# Design review: a minibinder against a histidine phosphatase family protein

The target is a histidine phosphatase family protein from Gammaproteobacteria, or possibly one domain of it. Its site is built largely from loops and combines a cluster of arginines and histidines with tryptophans and lysines.

Target sequence: MDRHELLILRHAKSAWNTGAPSDFERPLSKRGRRDAPRMGRFLARENLRPDYVVSSPATRARQTVVAVCSELDITEQEIHWDDRIYHASTGALMDVLSESPEEASRVLIAGHNPGLEVLVQTLSRAPVPMPGDWKLMPTAAVAHLDIPGRWCDLDGGIARLVSLTRAKSLKD

Starting binder, 63 residues: MKLYQFEVDLYEKGGSPDDAIAIYIFVWASSEKEAYEKNKKIMKAIEGLLGVKADPVQYIVIA

Modelled complex:
């Protein structure tokens, strides 16, 4: 009856050659630190504040979602960390999302490709065309979907893709 | 031995990273370290041959 909304966020550009001890700990680049708050400000301007946020705990995803949420007046303590999202398959992502509180009208999930790109395609009821640059979900991109029904009933092919926003399309 | 897929952004030297296209580089390697080093060598070769910048974005293990 009521529509739920899903925001799918890919972490922003990460740095390389930083001395990070693992891939899990590899941090955002300077570009990533610029792009993440820009996406947060975009979501604020569009009145797309999520009321439930779940993220991969990997450093680059944490840094992204904290910066985005800061622009939305969502504190780091309000963010739910779920290890299953780190390099997750689409199935794992759907399991995480199906566990969202039913009272949450707008859920944001932050994670990694290729799982996020496949998730957008799997959930969408209509085919999602591949862009000419072959980047459906570039770093820091947000896909916005309308989700009918309950979170616990989440299934493929039920969502409408409302928009897909790239960081490079955003102004300061 | 595992198959690593690297997502890499390519754009013109002196150009903007915002104009990058994505390419994918696949390497067989026995370790993450070996995979990373092979990808670096391939990226440097591409940069030299094509006059582009190559920036890594991520990698995953696919086999």
């Amino acid at each position: 009856m009521d529509r739920h909304e899903l925001l799918i966020l890919r972490h922003a550009k990460s740095a390389w050659n930083t001395g990070a001890p693992s891939d899990f700990e590899r941090p955002l680049s300077k570009r990533g630190r610029r792009d993440a708050p820009r996406m947060g400000r975009f979501l604020a301007r569009e009145n797309l504040r999520p009321d439930y946020v779940v993220s991969s705990p990997a450093t680059r995803a944490r840094q992204t979602v904290v910066a985005v949420c800061s622009e939305l007046d969502i504190t780091e303590q309000e963010i739910h960390w779920d290890d299953r999202i780190y390099h997750a398959s689409t199935g794992a992502l759907m399991d995480v999302l199906s566990e969202s509180p039913e009272e949450a009208s707008r859920v944001l999930i932050a994670g990694h490709n290729p799982g996020l790109e496949v998730l957008v395609q799997t959930l969408s009821r209509a085919p999602v065309p591949m862009p000419g640059d072959w980047k459906l979900m570039p770093t820091a991109a947000v896909a916005h979907l309308d989700i009918p029904g309950r979170w616990c009933d989440l299934d493929g092919g039920i969502a409408r893709l409302v928009s897909l926003t790239r960081a490079k399309s955003l102004k300061d | 031995m595992k198959l690593y897929q690297f997502e890499v952004d390519l754009y013109e030297k002196g150009g903007s990273p915002d104009d990058a296209i994505a390419i994918y580089i696949f390497v067989w390697a026995s370790s993450e370290k070996e995979a990373y080093e092979k990808n670096k060598k391939i990226m440097k070769a591409i940069e030299g041959l094509l006059g582009v910048k190559a920036d890594p974005v991520q990698y995953i293990v696919i086999a």

All structures and binding outcomes here come from computational prediction, and none is measured in an experiment.

At the start, the binder's third strand lies against target W16, D23, N113 and P114. Binder E7, D9 and D18 form salt bridges with target R10, K135 and R31, respectively. Each mutant is made from the running best and compared with it.

## E7L and I60L

Binder E7, on the first strand, pairs with target R10, while I60, on the third, rests against target P114. On this prediction, changing both to leucine would make binding much weaker.

The mutant has no reliable placement on the target. Losing the salt bridge is a plausible cause, but the two mutations cannot be judged separately. The starting design remains the running best.

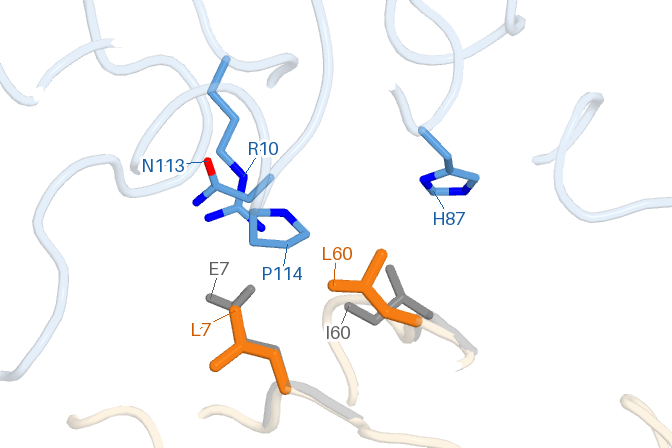
E7L and I60L laid onto the earlier design's pose near target R10, H87, N113 and P114, with old side chains gray, new ones orange and target residues blue. Each close-up shows one of several predicted models, with close polar atoms joined by dashes; the text follows the consensus of the predictions, so the two can differ.

## D55P

Binder D55, on the third strand, only grazes target K13. In the model, D55P appears to impair binding severely.

No convincing complex forms, and D55 stays. With so little contact to lose, the likely cause is the backbone: proline lacks an amide hydrogen and may distort the strand.

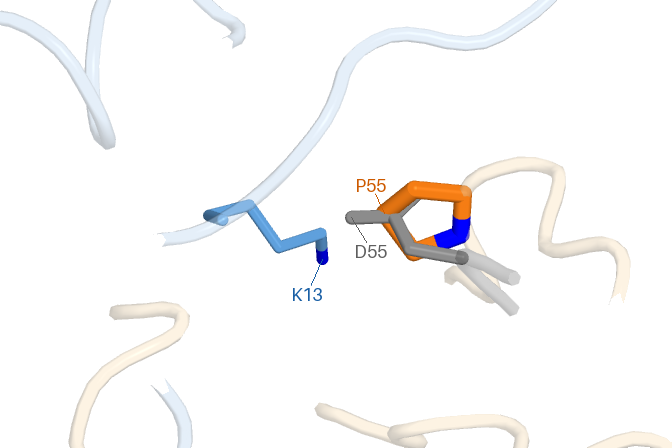
D55P laid onto the earlier design's pose, beside target K13.

## Y59Q

Binder Y59, on the third strand, lies against target W16 and D23. When introduced into this binder, Y59Q is predicted to improve binding.

Glutamine keeps the W16 contact and leaves D23. Binder Q58 and I60 gain packing against target H87, although Q58 loses its hydrogen bond to target R10 and its packing on N113. A slimmer polar side chain may let the strand settle better. Y59Q is carried forward.

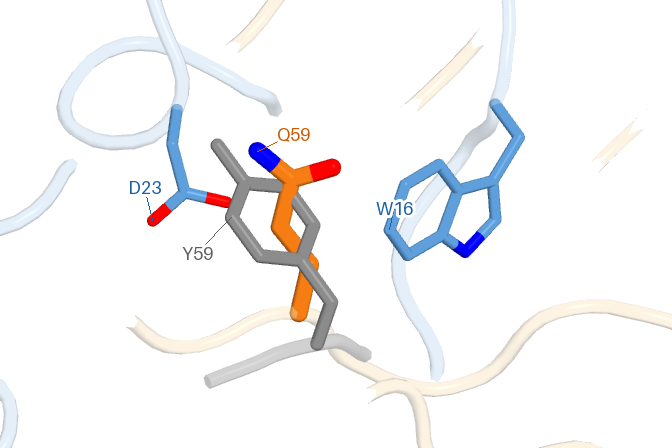
Y59Q with target W16 and D23.

## Q59N

Binder Q59 rests on target W16, and asparagine shortens it by one methylene. On this prediction, Q59N would make binding weaker.

N59 still meets W16, and binder Q58 regains its hydrogen bond to target R10, so the contacts do not explain the loss. Glutamine's reach may matter, and Q59 stays.

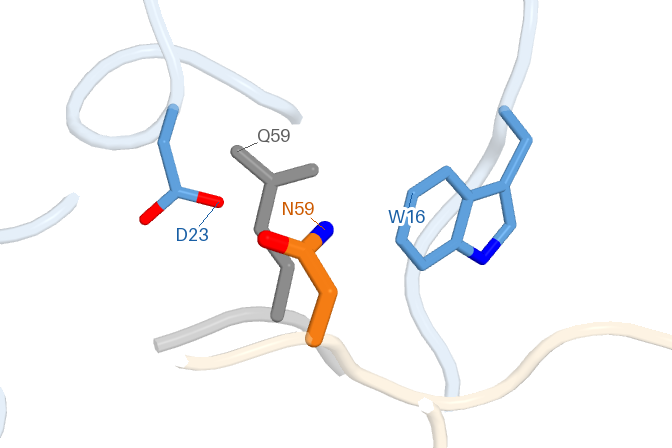
Q59N with target W16 and D23.

## Q58V

Binder Q58, on the third strand, touches target H87 and hydrogen-bonds to the backbone of target N113. Q58V appears to impair predicted binding greatly.

The binder can no longer be placed with confidence. Valine is short and has no side-chain hydrogen-bonding groups, which probably suits this polar pocket poorly. The mutation is dropped.

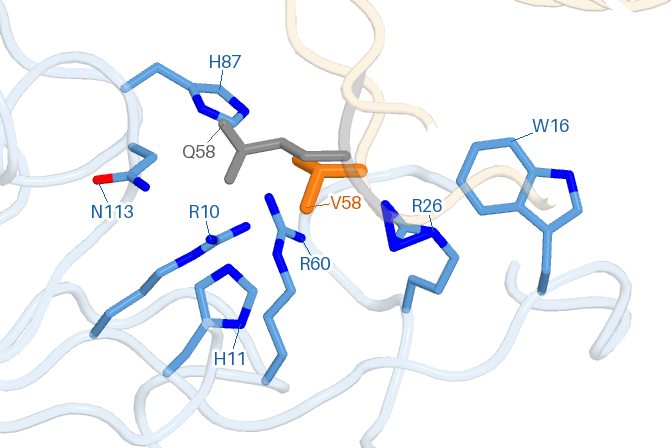
Q58V among target R10, H11, R26, R60, H87 and N113.

## A20S

Binder A20 sits in a loop and hydrogen-bonds through its backbone to target K135. When introduced into this binder, A20S improves computed binding.

Serine makes a hydrogen bond to K135, and binder Q58 gains one to target H11. The small hydroxyl plausibly offers the lysine a partner without crowding the loop. A20S joins the running best.

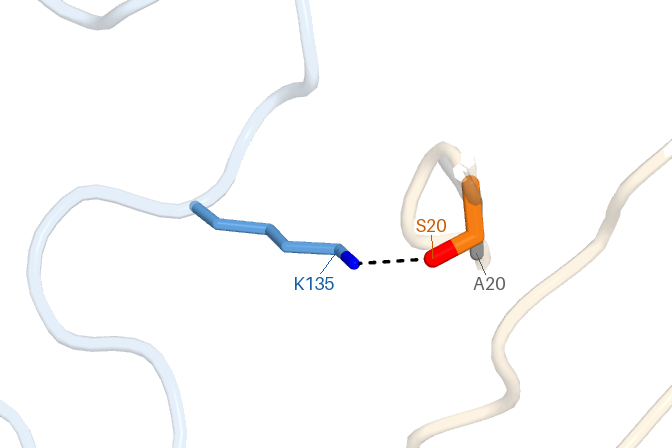
A20S beside target K135.

## D18R and I60V

Binder loop residue D18 forms a salt bridge with target R31 and meets target K168 through packing and a backbone hydrogen bond. Binder I60 rests on target H87. On this prediction, D18R with I60V would make binding far weaker.

No dependable bound arrangement emerges. Arginine may be repelled by R31 and K168, but the shorter side chain at position 60 could also contribute. Neither mutation is kept.

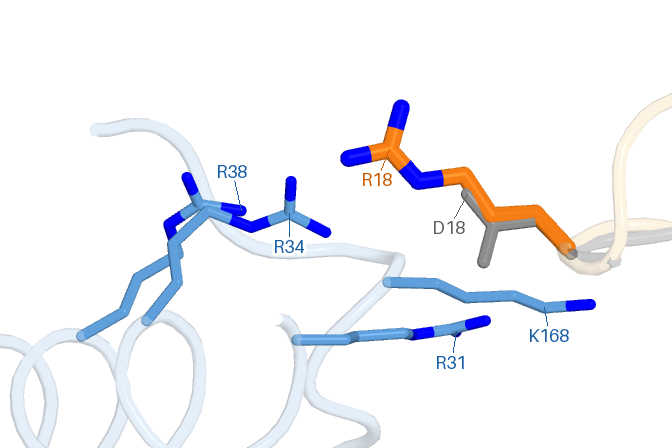
D18R laid onto the earlier design's pose, near target R31, R34, R38 and K168.

## Q59L

Leucine replaces binder Q59, the polar residue lying on target W16. In the model, Q59L appears to impair binding sharply.

L59 only brushes target W16, R26 and H87. Elsewhere, binder F6 reaches target W16, the P56 backbone bonds to target K13, and Q58 packs against target N113. These changes suggest that the branched, nonpolar side chain shifts the interface unfavorably. Q59 stays.

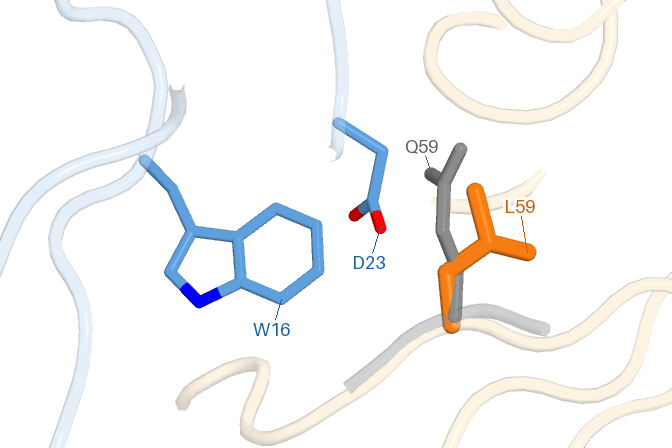
Q59L with target W16 and D23.

## Q58R

Binder Q58 now hydrogen-bonds to target H11 and the backbone of target N113. When introduced into this binder, Q58R is expected to impair binding.

R58 packs against N113 but brings its positive charge close to target R10. Repulsion probably outweighs the new hydrogen bonds from binder Y24 to the target W134 backbone and from the binder P56 backbone to target K13. The running best is unchanged.

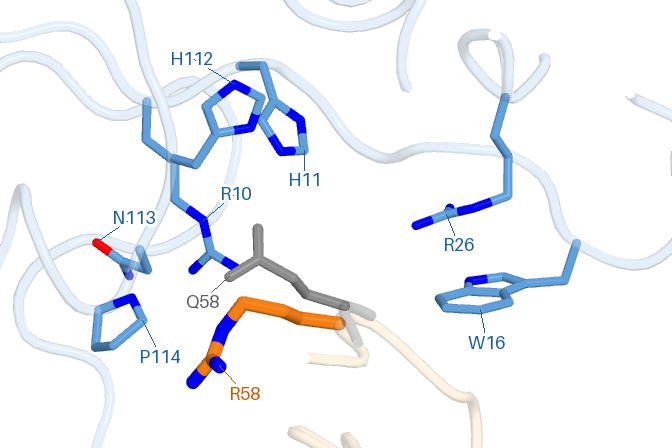
Q58R among target R10, H11, R26, H112 and N113.

## D18P

Proline replaces binder D18, which pairs with target R31 and bonds through its backbone to target K168. On this prediction, D18P would make binding much weaker.

The model finds no trustworthy binding position. Proline removes the charge and restricts the backbone, possibly pulling the loop away from K168, and this mutant cannot separate those effects. D18 stays.

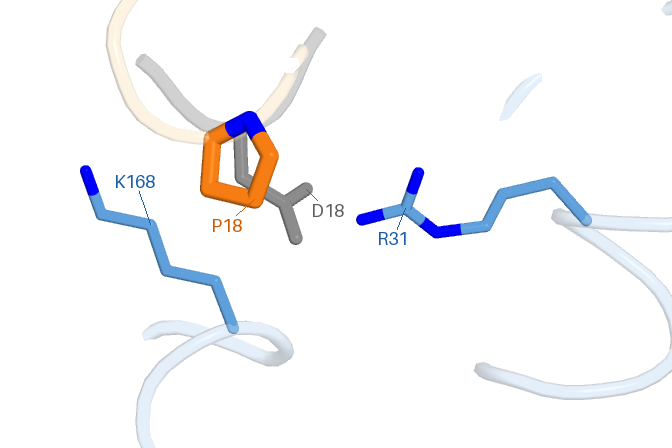
D18P with target R31 and K168.

## A22V and Q59Y

Binder A22, on the second strand, shares a backbone-to-backbone hydrogen bond with target D133 and nestles against W134 and K135. Binder Q59 touches target W16. Together, A22V and Q59Y appear to impair modelled binding.

V22 keeps the packing but loses the D133 bond, and Y59 again meets target W16 and D23. Binder Q58 loses its bond to target H11, and I60 leaves target H87. The earlier comparison at position 59 suggests that tyrosine contributes, while valine's share is unknown. Both are dropped.

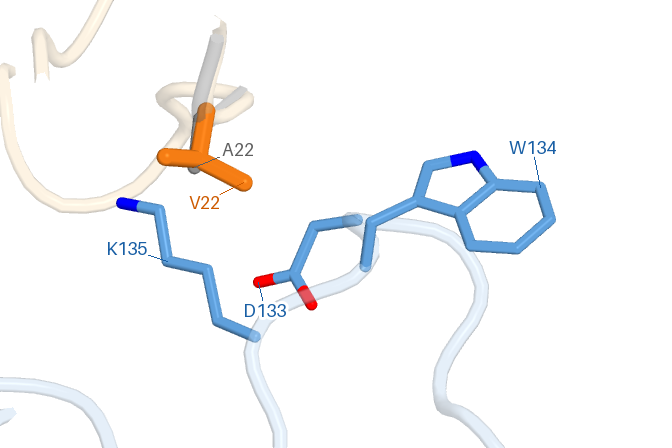
A22V with target D133, W134 and K135.

## V57E

Binder V57, on the third strand, makes only glancing contact with target R10, S14, W16, R26 and T139. When introduced into this binder, V57E has no clear effect on predicted binding.

E57 forms salt bridges with target K13 and R26, hydrogen-bonds to S14, and packs against H11, S14 and T139. The binder P56 backbone also bonds to K13. However, binder Q58 loses target H11 and Q59 loses target W16. Those losses, and the cost of stripping water from a carboxylate, may cancel the gains. V57 stays.

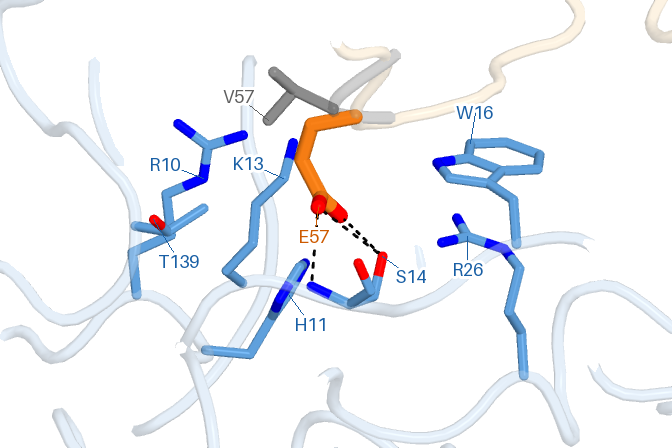
V57E among target H11, K13, S14, R26 and T139.

## P56L and I60T

On the third strand, binder P56 packs against target W16 and bonds to it through the backbone, while I60 touches target H87. On this prediction, P56L with I60T would make binding stronger.

L56 preserves the W16 interactions, and T60 meets target H87 and P114. Binder Y24 gains a bond to the target W134 backbone, while Q58 loses its bond to target N113. Leucine may relax the strand and threonine may suit its partly polar surroundings, but neither can be credited alone. Both are carried forward.

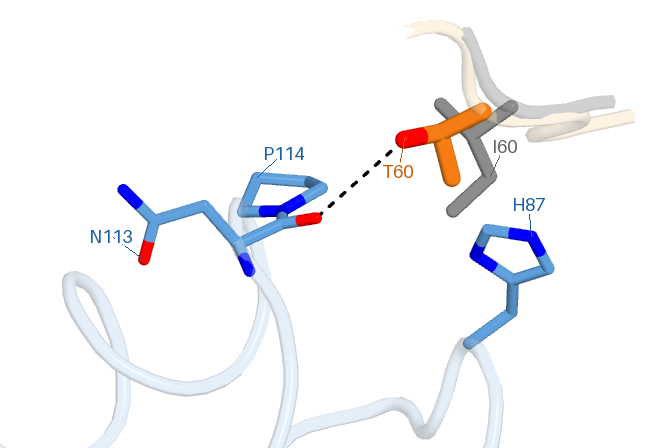
I60T with target H87, N113 and P114.

## D18Y

Binder D18 still has its salt bridge to target R31 and its backbone bond to target K168. D18Y appears to leave computed binding about the same.

Y18 keeps the backbone bond, lies against target R31, D35 and K168, and hydrogen-bonds to R34 and D35. The binder L56 backbone also gains a bond to target K13. These contacts seem to compensate for the salt bridge, so a negative charge looks dispensable here. The running best keeps D18.

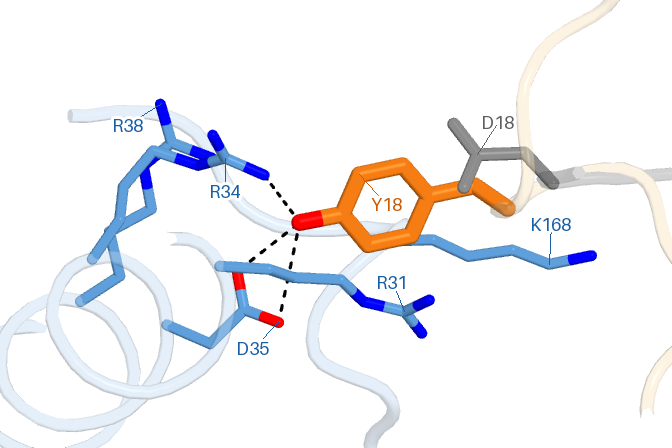
D18Y among target R31, R34, D35, R38 and K168.

## Q59H

Histidine puts a ring in place of binder Q59, which contacts target W16. When introduced into this binder, Q59H is predicted to impair binding.

Like tyrosine, H59 touches both W16 and target D23. A rigid ring may fit this spot less comfortably than a flexible amide, despite the added contact. Q59 stays.

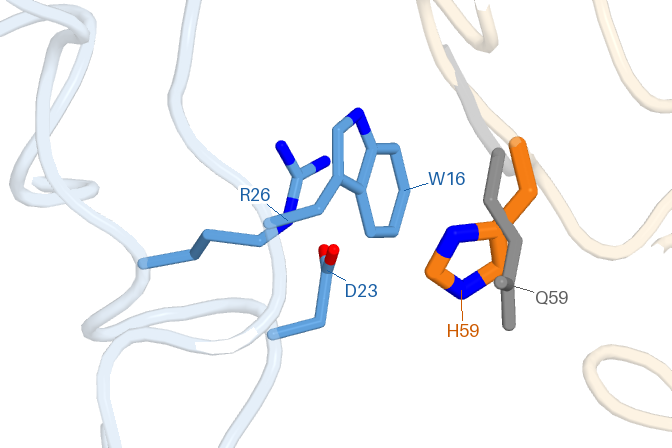
Q59H with target W16, D23 and R26.

## L56W

Binder L56 engages target W16 through packing and a backbone hydrogen bond. On this prediction, L56W would make binding weaker.

W56 retains those interactions, so the contacts offer no explanation. The indole may simply be too bulky, and L56 is retained.

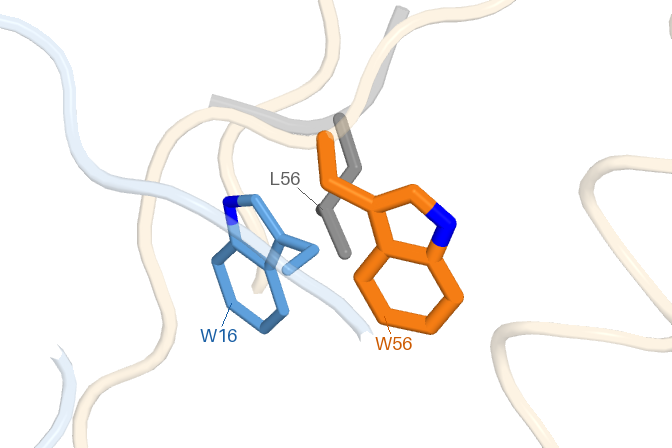
L56W beside target W16.

## Q58E

Binder Q58 hydrogen-bonds to target H11, and glutamate has nearly the same shape with a negative charge. In the model, Q58E appears to improve binding.

E58 keeps the H11 bond and adds salt bridges to target R26 and R60, while binder Q5 comes to rest on target P114. Charge complementarity is the likely reason, consistent with the poorer results for valine and arginine. Q58E enters the running best.

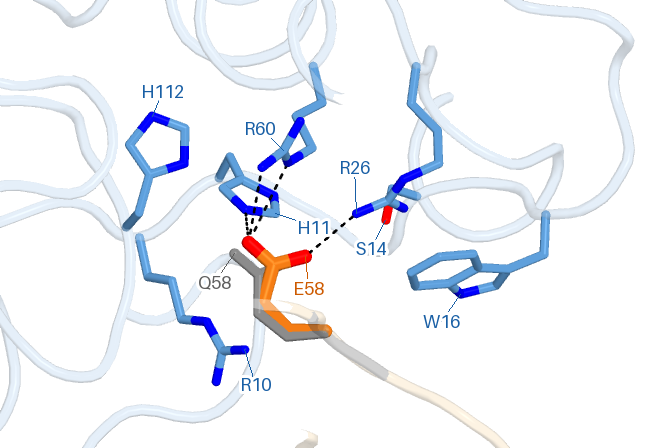
Q58E among target R10, H11, R26, R60 and H112.

## Y24M

Binder Y24, on the second strand, hydrogen-bonds to the backbone of target W134. When introduced into this binder, Y24M has no evident effect on predicted binding.

M24 makes no lasting contact with the target, which suggests that the tyrosine's bond adds little. Y24 stays.

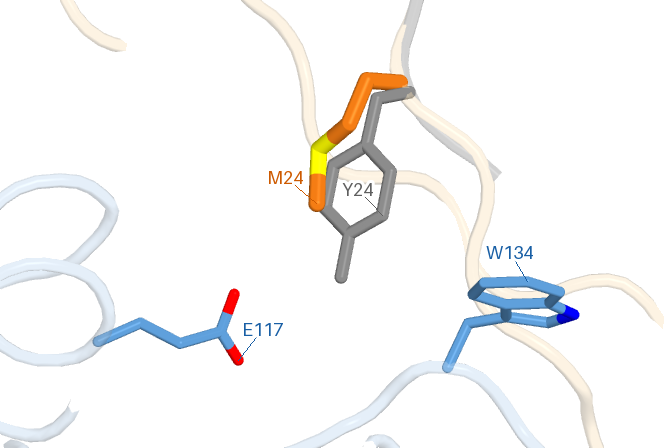
Y24M with target E117 and W134.

## The final design: A20S, P56L, Q58E, Y59Q and I60T

The overall best carries these five mutations. It is predicted to bind far better than the start, with a confidently modelled interface.

Final sequence: MKLYQFEVDLYEKGGSPDDSIAIYIFVWASSEKEAYEKNKKIMKAIEGLLGVKADLVEQTVIA

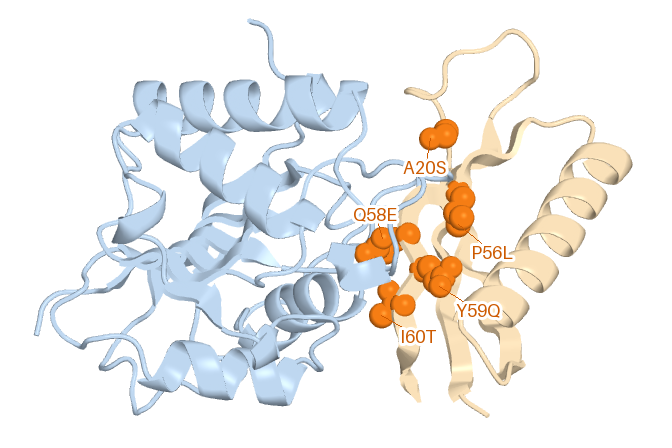
The whole final complex, with the target pale blue, the binder pale orange and side chains that differ from the start as orange spheres.

## What this target wants from a binder

The predictions favor an interface centered on the binder's third strand. Position 58 does best with glutamate, which reaches target H11, R26 and R60. Position 59 prefers glutamine against target W16 over the shorter, aliphatic and ring-bearing alternatives tried. Leucine at 56, also on W16, and threonine at 60, by target H87, N113 and P114, are favored as a pair.

Beyond that strand, the predictions favor a small hydroxyl at binder position 20 for target K135, and accept aspartate or tyrosine at 18 beside target R31 and K168. Binder E7, paired with target R10, and A22, bonded to the target D133 backbone, are prudent to keep, although neither is tested alone.

The predictions argue against proline at binder positions 18 and 55, valine or arginine at 58, tryptophan at 56 and, less certainly, arginine at 18. Extra contacts alone are a poor guide: V57E gains them while its neighbors lose theirs, and predicted binding is no better.